# Designing a minibinder against a DUF4279 protein

The target is a DUF4279 domain-containing protein from Sphingomonadaceae.

Target sequence: MDNLQRASVSLLIDEDDLVPSEITALLGAEPRLGVAKGEKFLGSHGKCTEASTGKWQLGGDWNTPVDLNDQISTLLARLTDDLEVWKYLTARYHCYMSVGGYFVDWTGGITLAPQTLGALSARGLAIDFDLYAHTASE

Starting binder sequence: DDDFDDDDPNLARIKIRIEIEPDEDDEGGLKLKVTVEFFPPKGGKKVLIKAVVKLKNNTLPIDVLFKPQ

A model of the two together, with the target as the first chain:
């Protein structure tokens, strides 16, 4: 059971020499963001940002209520299930699943299902969490 | 999508990295390398925890529970 109030799940791939169209061709899905190192792109609120590495990002939509395991499985289902492609990518690029989110209060928890752990392990993907909780409720 | 305000003095932040790999000593098992950084509100003491967790028979859910200060 996920105790997150809202969450965003992304697959992130970065490397200085990353070419976004090559990642798209390997993974089989169009990214939310694909930029080469040094390329300028519009961040949140229209701020121009220069890419410090080549970047490829899929997902990143915010969900309420949260079903983290479903969000991960749905995102992975958009991509190749050819594990040799994943082996190549994780050997060459920094690849990871990233979760941003909020807890309702000071106490929170995340449940990762065995299916989710297996899917991440099979693809060589780490999972990173960047989570926030307020001390006062609304 | 910049809903976070990291300047909020009442906001706690937890960063967790979980690396997941097959356990070479236990067929069907997993090895989790967990790193946790806890940033309490109002600039309190940061906590860093590192752990290795071995799972036999990945058939049960893993609850990752933390209690920010």
């Amino acid at each position: 059971m996920d105790n997150l109030q809202r969450a965003s799940v992304s697959l992130l791939i970065d490397e200085d020499d990353l070419v976004p169209s090559e990642i798209t061709a390997l993974l089989g899905a169009e990214p939310r963001l694909g930029v080469a190192k040094g390329e300028k792109f519009l961040g949140s609120h229209g701020k121009c940002t220069e890419a410090s590495t080549g970047k490829w990002q899929l997902g990143g939509d915010w969900n309420t209520p949260v079903d983290l395991n479903d969000q991960i499985s749905t995102l992975l289902a958009r991509l190749t299930d050819d594990l040799e492609v994943w082996k190549y990518l994780t050997a060459r690029y920094h690849c990871y699943m990233s979760v941003g989110g909020y807890f309702v209060d000071w106490t929170g928890g995340i449940t990762l299902a065995p299916q989710t752990l297996g899917a991440l392990s099979a693809r060589g993907l780490a999972i990173d969490f960047d989570l926030y909780a307020h001390t006062a409720s609304e | 999508d910049d809903d976070f305000d990291d300047d909020d003095p009442n906001l706690a932040r937890i960063k967790i990295r979980i690396e997941i790999e097959p356990d070479e000593d236990d067929e069907g098992g997993l090895k989790l390398k967990v790193t946790v950084e806890f940033f309490p509100p109002k600039g309190g003491k940061k906590v860093l925890i590192k752990a290795v967790v071995k799972l036999k028979n990945n058939t049960l859910p893993i609850d990752v529970l933390f209690k920010p200060q």

All structures and outcomes described here are computed predictions, and none has been checked by experiment.

## Strands 1 and 4

Trial 1 makes Arg17Leu + Glu19Asp in the binder's strand 1, and predicted affinity is about unchanged. Leu17 still rests against target Asp128 but cannot form arginine's salt bridge, while position 19 only grazes target Ala126 with either side chain. Binder Asn58 also loses its packing with target Leu117. The salt bridge appears dispensable, and the starting design remains the running best.

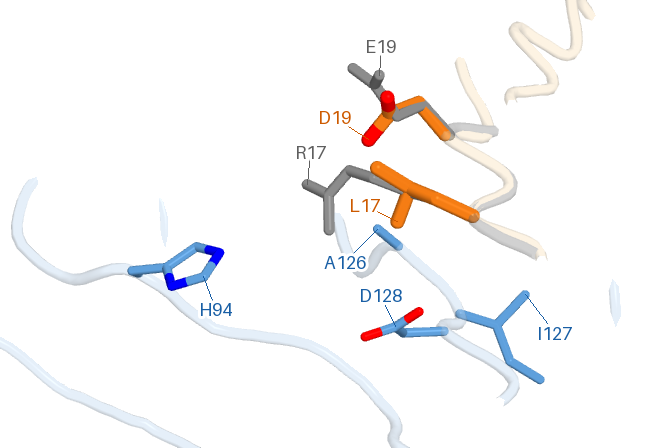
Arg17Leu + Glu19Asp, with old side chains in gray, new ones in orange, and target His94, Ala126, Ile127 and Asp128 in blue. The close-ups each come from a single predicted structure, whose polar contacts are dashed; some don't hold up in repeat predictions, and the text doesn't count them.

Trial 2 tries Arg17Ile + Ile20Asp on the same strand, and the predicted effect is negative. The salt bridge to target Asp128 goes again. Ile20 lay against target Leu120 and Ser121, whereas Asp20 keeps only the serine, adding a hydrogen bond to it. The pose moves: binder Leu60 gains a backbone bond to target Leu112 and Lys15 a salt bridge to Asp128, while Asn58 and Pro61 lose contacts with target Pro114. Since leucine was tolerated at 17, the likelier cause is a charge replacing nonpolar packing at 20.

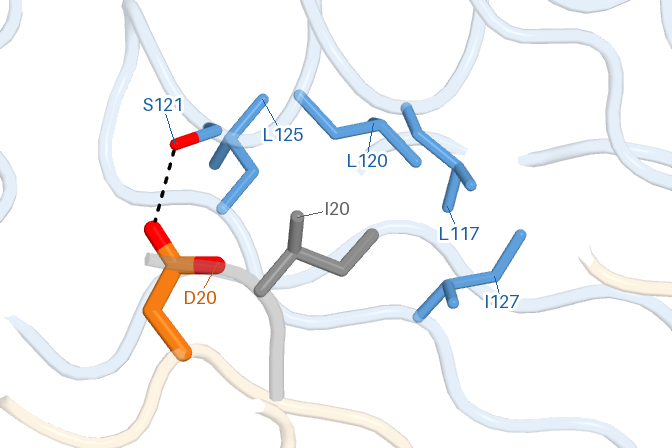
Ile20Asp beside target Leu117, Leu120, Ser121, Leu125 and Ile127.

Trial 3, Ile62Leu in binder strand 4, has a neutral predicted effect. The backbone hydrogen bond to target Leu112 holds, and the side chain moves its packing from target Leu117 to Leu112. Exchanging one aliphatic contact for another seems an even trade.

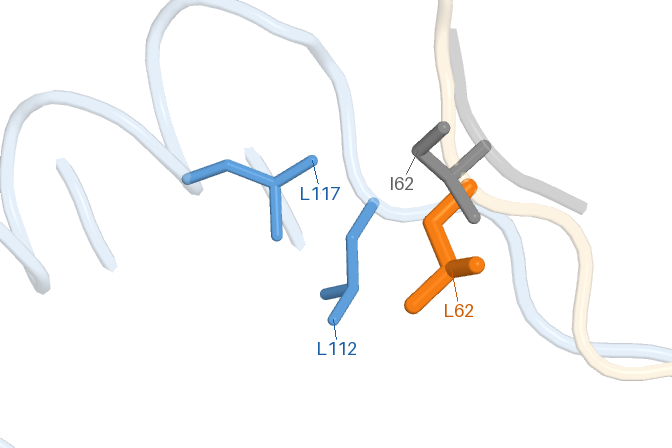
Ile62Leu with target Leu112 and Leu117.

Trial 4 changes both ends of strand 4 with Thr59Phe + Pro68Leu, leaving predicted affinity much as it was. Phe59 covers target Pro114, which threonine only brushed, along with Leu117, but binder Asn58 gives up its contacts with both. Leu68 trades proline's packing on target Trp106 for a backbone bond to that residue and contact with Ala133. The gains and losses may cancel.

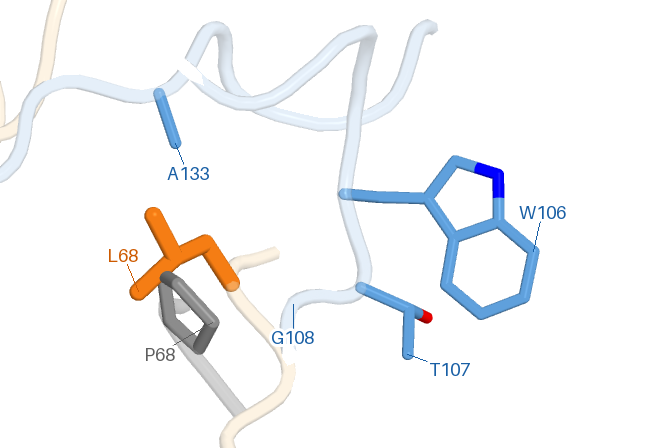
Pro68Leu among target Trp106, Thr107, Gly108 and Ala133.

## The N-terminal loop and the strands' nonpolar side chains

Trial 5 places Asp2Asn in the binder's N-terminal loop, with no appreciable change in predicted affinity. Asp2 sat against target His45, while Asn2 makes only glancing contact with target Gly100 and Asp130. Neither the charge nor the histidine contact seems to matter much.

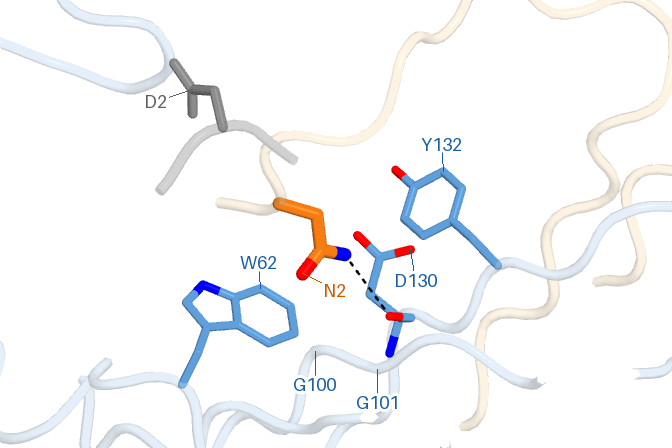
Asp2Asn, with the old binder laid onto the new pose, near target Trp62, Gly100, Gly101, Asp130 and Tyr132.

In trial 6, Asp8Gln + Ile20Gln, predicted affinity decreases. The loop loses Asp8's hydrogen bond to target His134, and Gln20 touches target Ser121 but no longer Leu120. Binder Leu30 and Asn58 also come off target Leu117, and binder Phe4 off target Tyr102. Either substitution could be responsible, but another loss with a polar residue at 20 suggests that this site prefers a hydrophobic one.

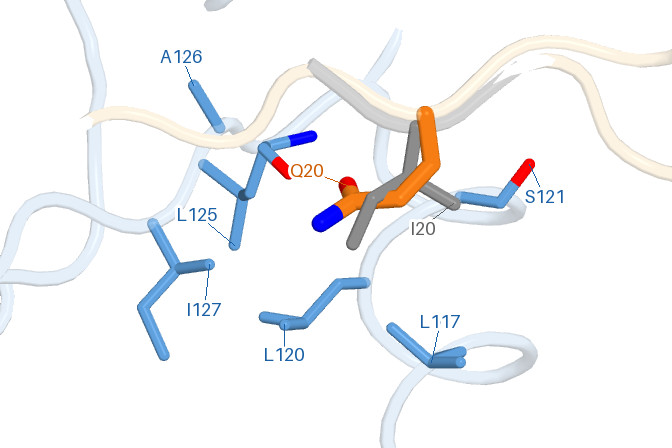
Ile20Gln with target Leu117, Leu120, Ser121 and Leu125 to Ile127.

Trial 7 combines Ile18Met + Val64Thr, and the predicted effect is strongly negative. In the running best, Ile18 on strand 1 meets target Ile127 through both backbone and side chain, and Val64 on strand 4 pairs with the backbone of target Ile110. The variant cannot be placed reliably on the target, so its contacts are unknown. Flexible methionine may fit less well than strand-favoring isoleucine, or threonine may bring a hydroxyl into nonpolar surroundings.

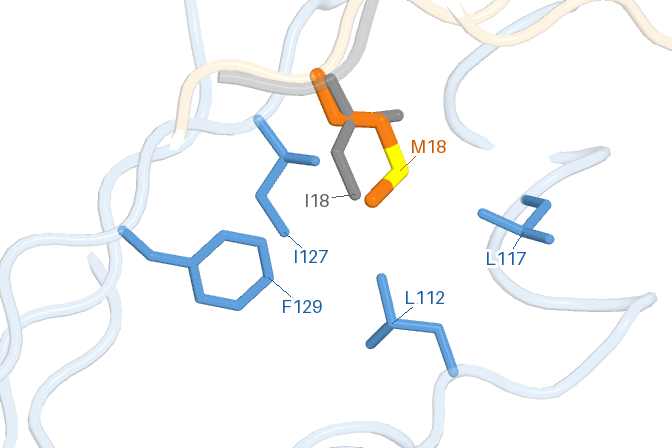
Ile18Met with target Leu112, Leu117, Ile127 and Phe129.

## Around target Trp106

Trial 8, Lys67Arg in strand 4, leaves predicted affinity about level. Lysine only skims target Trp106 and arginine finds no lasting partner, so there seems little to gain or lose.

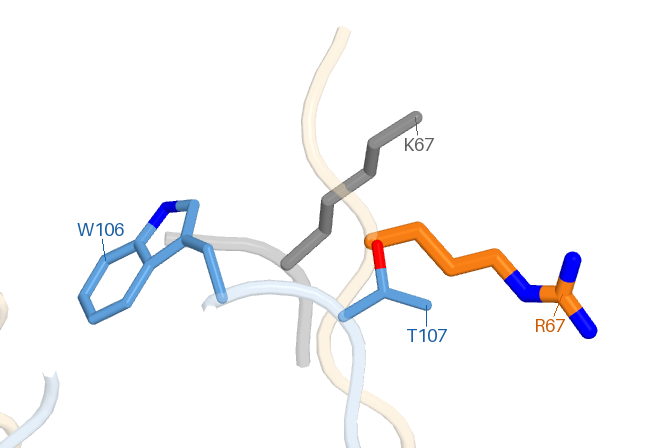
Lys67Arg near target Trp106 and Thr107.

Trial 9 introduces Ala12Tyr in strand 1, and the predicted effect is neutral. Tyrosine keeps alanine's backbone bond to target Ala133 and its packing on Trp106, and also reaches Thr135. There is room for a ring, but no evident reward. Binder Asn58 leaves target Leu117, as in several other neutral trials, which suggests that this contact is minor. No substitution has yet been carried forward.

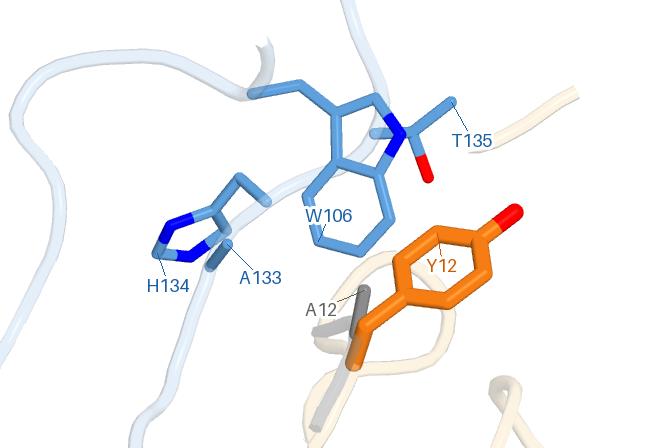
Ala12Tyr beside target Trp106, Ala133, His134 and Thr135.

## The middle of the paired strands

Trial 10 makes Arg17His + Val64Leu, and predicted affinity increases. His17 stays against target Asp128, with a hydrogen bond in place of the salt bridge. Leu64 retains the backbone bond to target Ile110, and its longer side chain now reaches target Phe129. Fuller hydrophobic packing is a plausible explanation, although neither substitution is tested alone. Both enter the running best.

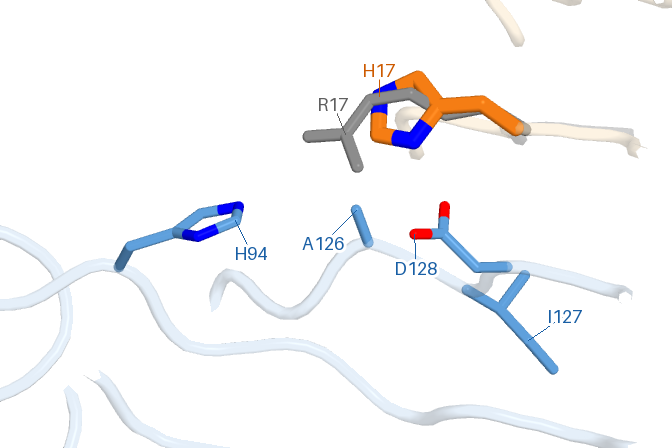
Arg17His with target His94, Ala126, Ile127 and Asp128.

Trial 11 adds Pro61Ala in strand 4, and the predicted effect is strongly positive. Proline lay against target Pro114, whereas alanine scarcely reaches target Ile110, so its own contact hardly explains the gain. The pose changes, however, and strand 4 slides along the target by two residues. Binder Leu60 takes over from Ile62 as the backbone partner of target Leu112, and binder Ile62, Leu64 and Phe66 now pair with target Ile110, Gly108 and Trp106, respectively.

In this register, binder Ile18, Leu60 and Ile62 gather around target Phe129, while Leu64 moves to target Phe103. Binder Asn10 and Leu11 also gain packing on target His134 and Tyr102. Proline restricts the backbone and lacks an amide hydrogen, so removing it may let the strand settle into a more favorable pairing. Ala61 joins the running best.

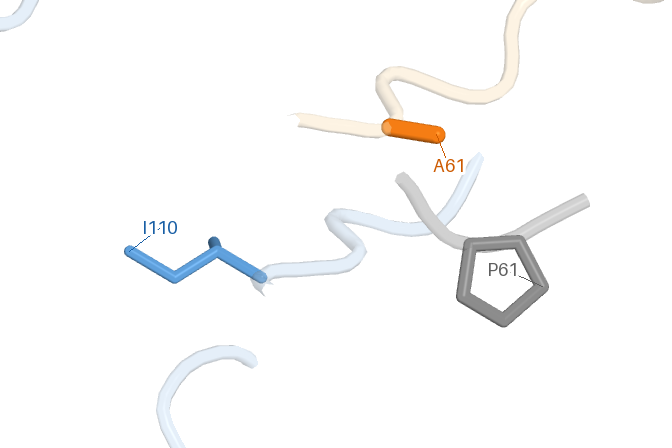
Pro61Ala near target Ile110, with the old binder laid onto the new pose.

## The N-terminal loop and the strand ends

Trial 12, Asp5Pro, makes little difference to predicted affinity. Neither residue holds on to the target from this loop position. Binder Asp3 gains a hydrogen bond to target Ser44 and Lys67 settles against target Trp106, without evident benefit. The substitution is not kept.

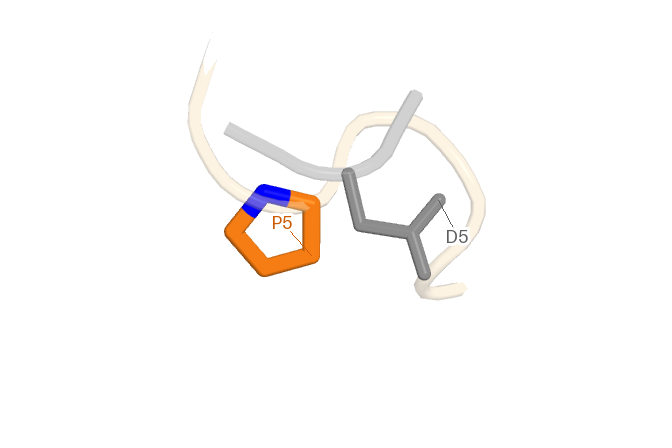
Asp5Pro, with no target residue close enough to be drawn.

Trial 13 applies Lys67Arg to the current running best, and the predicted effect is again neutral. As in the earlier register, a faint touch on target Trp106 gives way to no stable contact, and lysine stays.

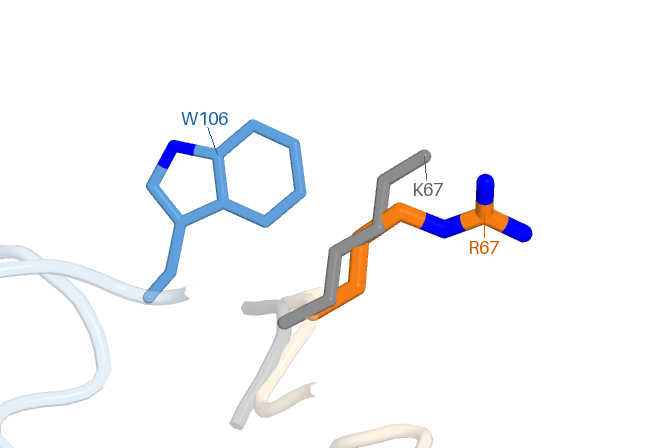
Lys67Arg beside target Trp106.

With Ile20Val + Lys67Arg in trial 14, predicted affinity holds roughly steady. Val20 keeps target Ser121 and contacts Leu117 instead of Leu120, while Arg67 remains unengaged. Leaving Leu120 is thus tolerated here, which suggests that any cost of aspartate or glutamine at 20 comes from their polarity. The running best is unchanged.

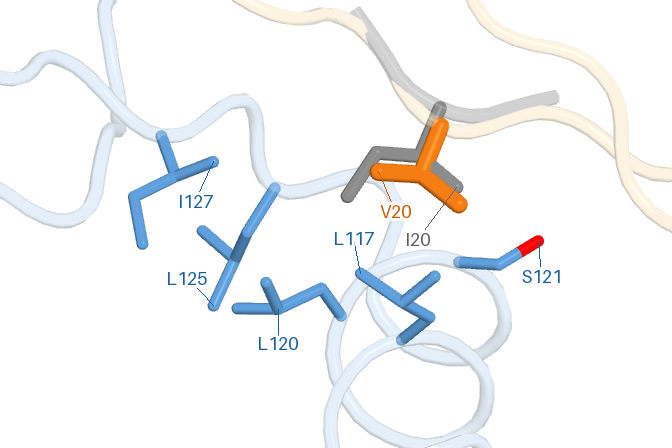
Ile20Val among target Leu117, Leu120, Ser121, Leu125 and Ile127.

Trial 15 puts Phe4Gln in the N-terminal loop, and predicted affinity stays about the same. Phenylalanine nestled against target Trp62, Gly101, Tyr102 and Tyr132, and glutamine keeps none of this. Binder Asn10 also leaves target His134, while Lys67 gains packing on target Trp106. The contacts do not explain why so much packing can go at so little cost, though the loop may be mobile. Phe4 is retained.

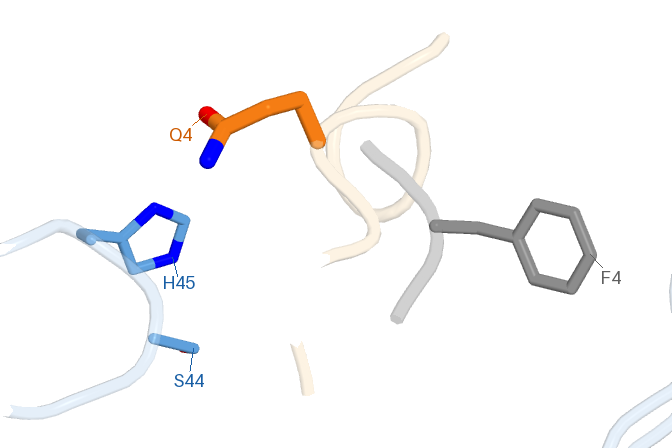
Phe4Gln, with the old binder laid onto the new pose, near target Ser44 and His45.

Trial 16 makes Ala12Glu in strand 1, and predicted affinity decreases. Glutamate preserves the backbone bond to target Ala133 and adds contact with Thr135, but binder Asn10, Pro41 and Phe66 lose their packing on target His134, Thr135 and Trp106, respectively. Tyrosine was tolerated here, albeit in the earlier pose, so charge or disturbed neighbors seem likelier causes than size alone. Alanine stays.

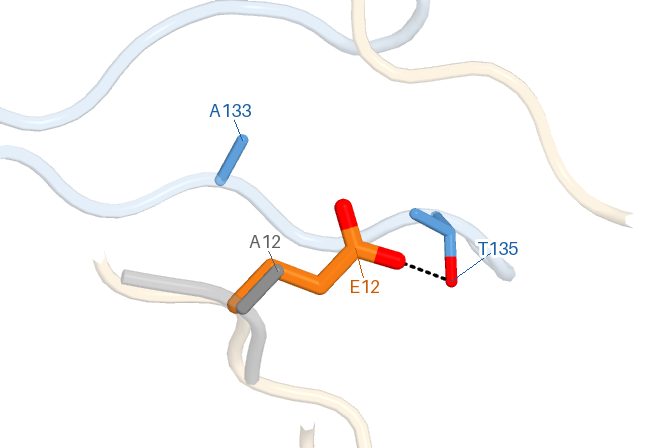
Ala12Glu with target Ala133 and Thr135.

## The whole interface

The best design overall comes from trial 11 and carries Arg17His + Pro61Ala + Val64Leu. Its predicted affinity is far higher than the starting design's, and its interface is modelled with confidence.

Final binder sequence: DDDFDDDDPNLARIKIHIEIEPDEDDEGGLKLKVTVEFFPPKGGKKVLIKAVVKLKNNTLAIDLLFKPQ

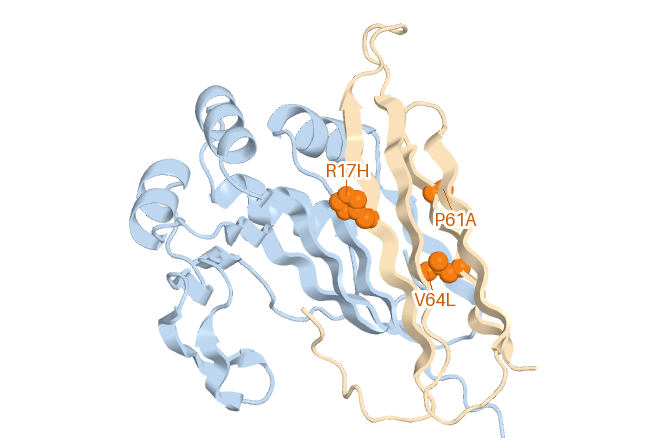
The final complex, with the target in pale blue, the binder in pale orange, and side chains that differ from the start as orange spheres.

The predictions favor a binder that pairs its backbone with two target strands. Binder positions 12, 14, 16 and 18 run along target Ala133, Leu131, Phe129 and Ile127, while positions 60, 62, 64 and 66 follow target Leu112, Ile110, Gly108 and Trp106. Aliphatic side chains at 16, 18, 60 and 62 surround target Phe129, with binder Leu64 on target Phe103 and binder Phe66 on target Trp106. The clearest single preference is for alanine over proline at 61, apparently because of the strand register it allows.

At binder position 20, the predictions favor a nonpolar residue such as isoleucine or valine. Binder Arg13 and His17 supply polar partners for target Asp130 and Asp128, although Arg13 is never varied and a salt bridge at 17 appears optional. Positions 2, 4, 5 and 67 are indifferent to the substitutions tried, and extra peripheral contacts bring little predicted gain. The changes to avoid are glutamate at 12 and, on the evidence of paired substitutions only, polar residues at 20 and methionine at 18 together with threonine at 64.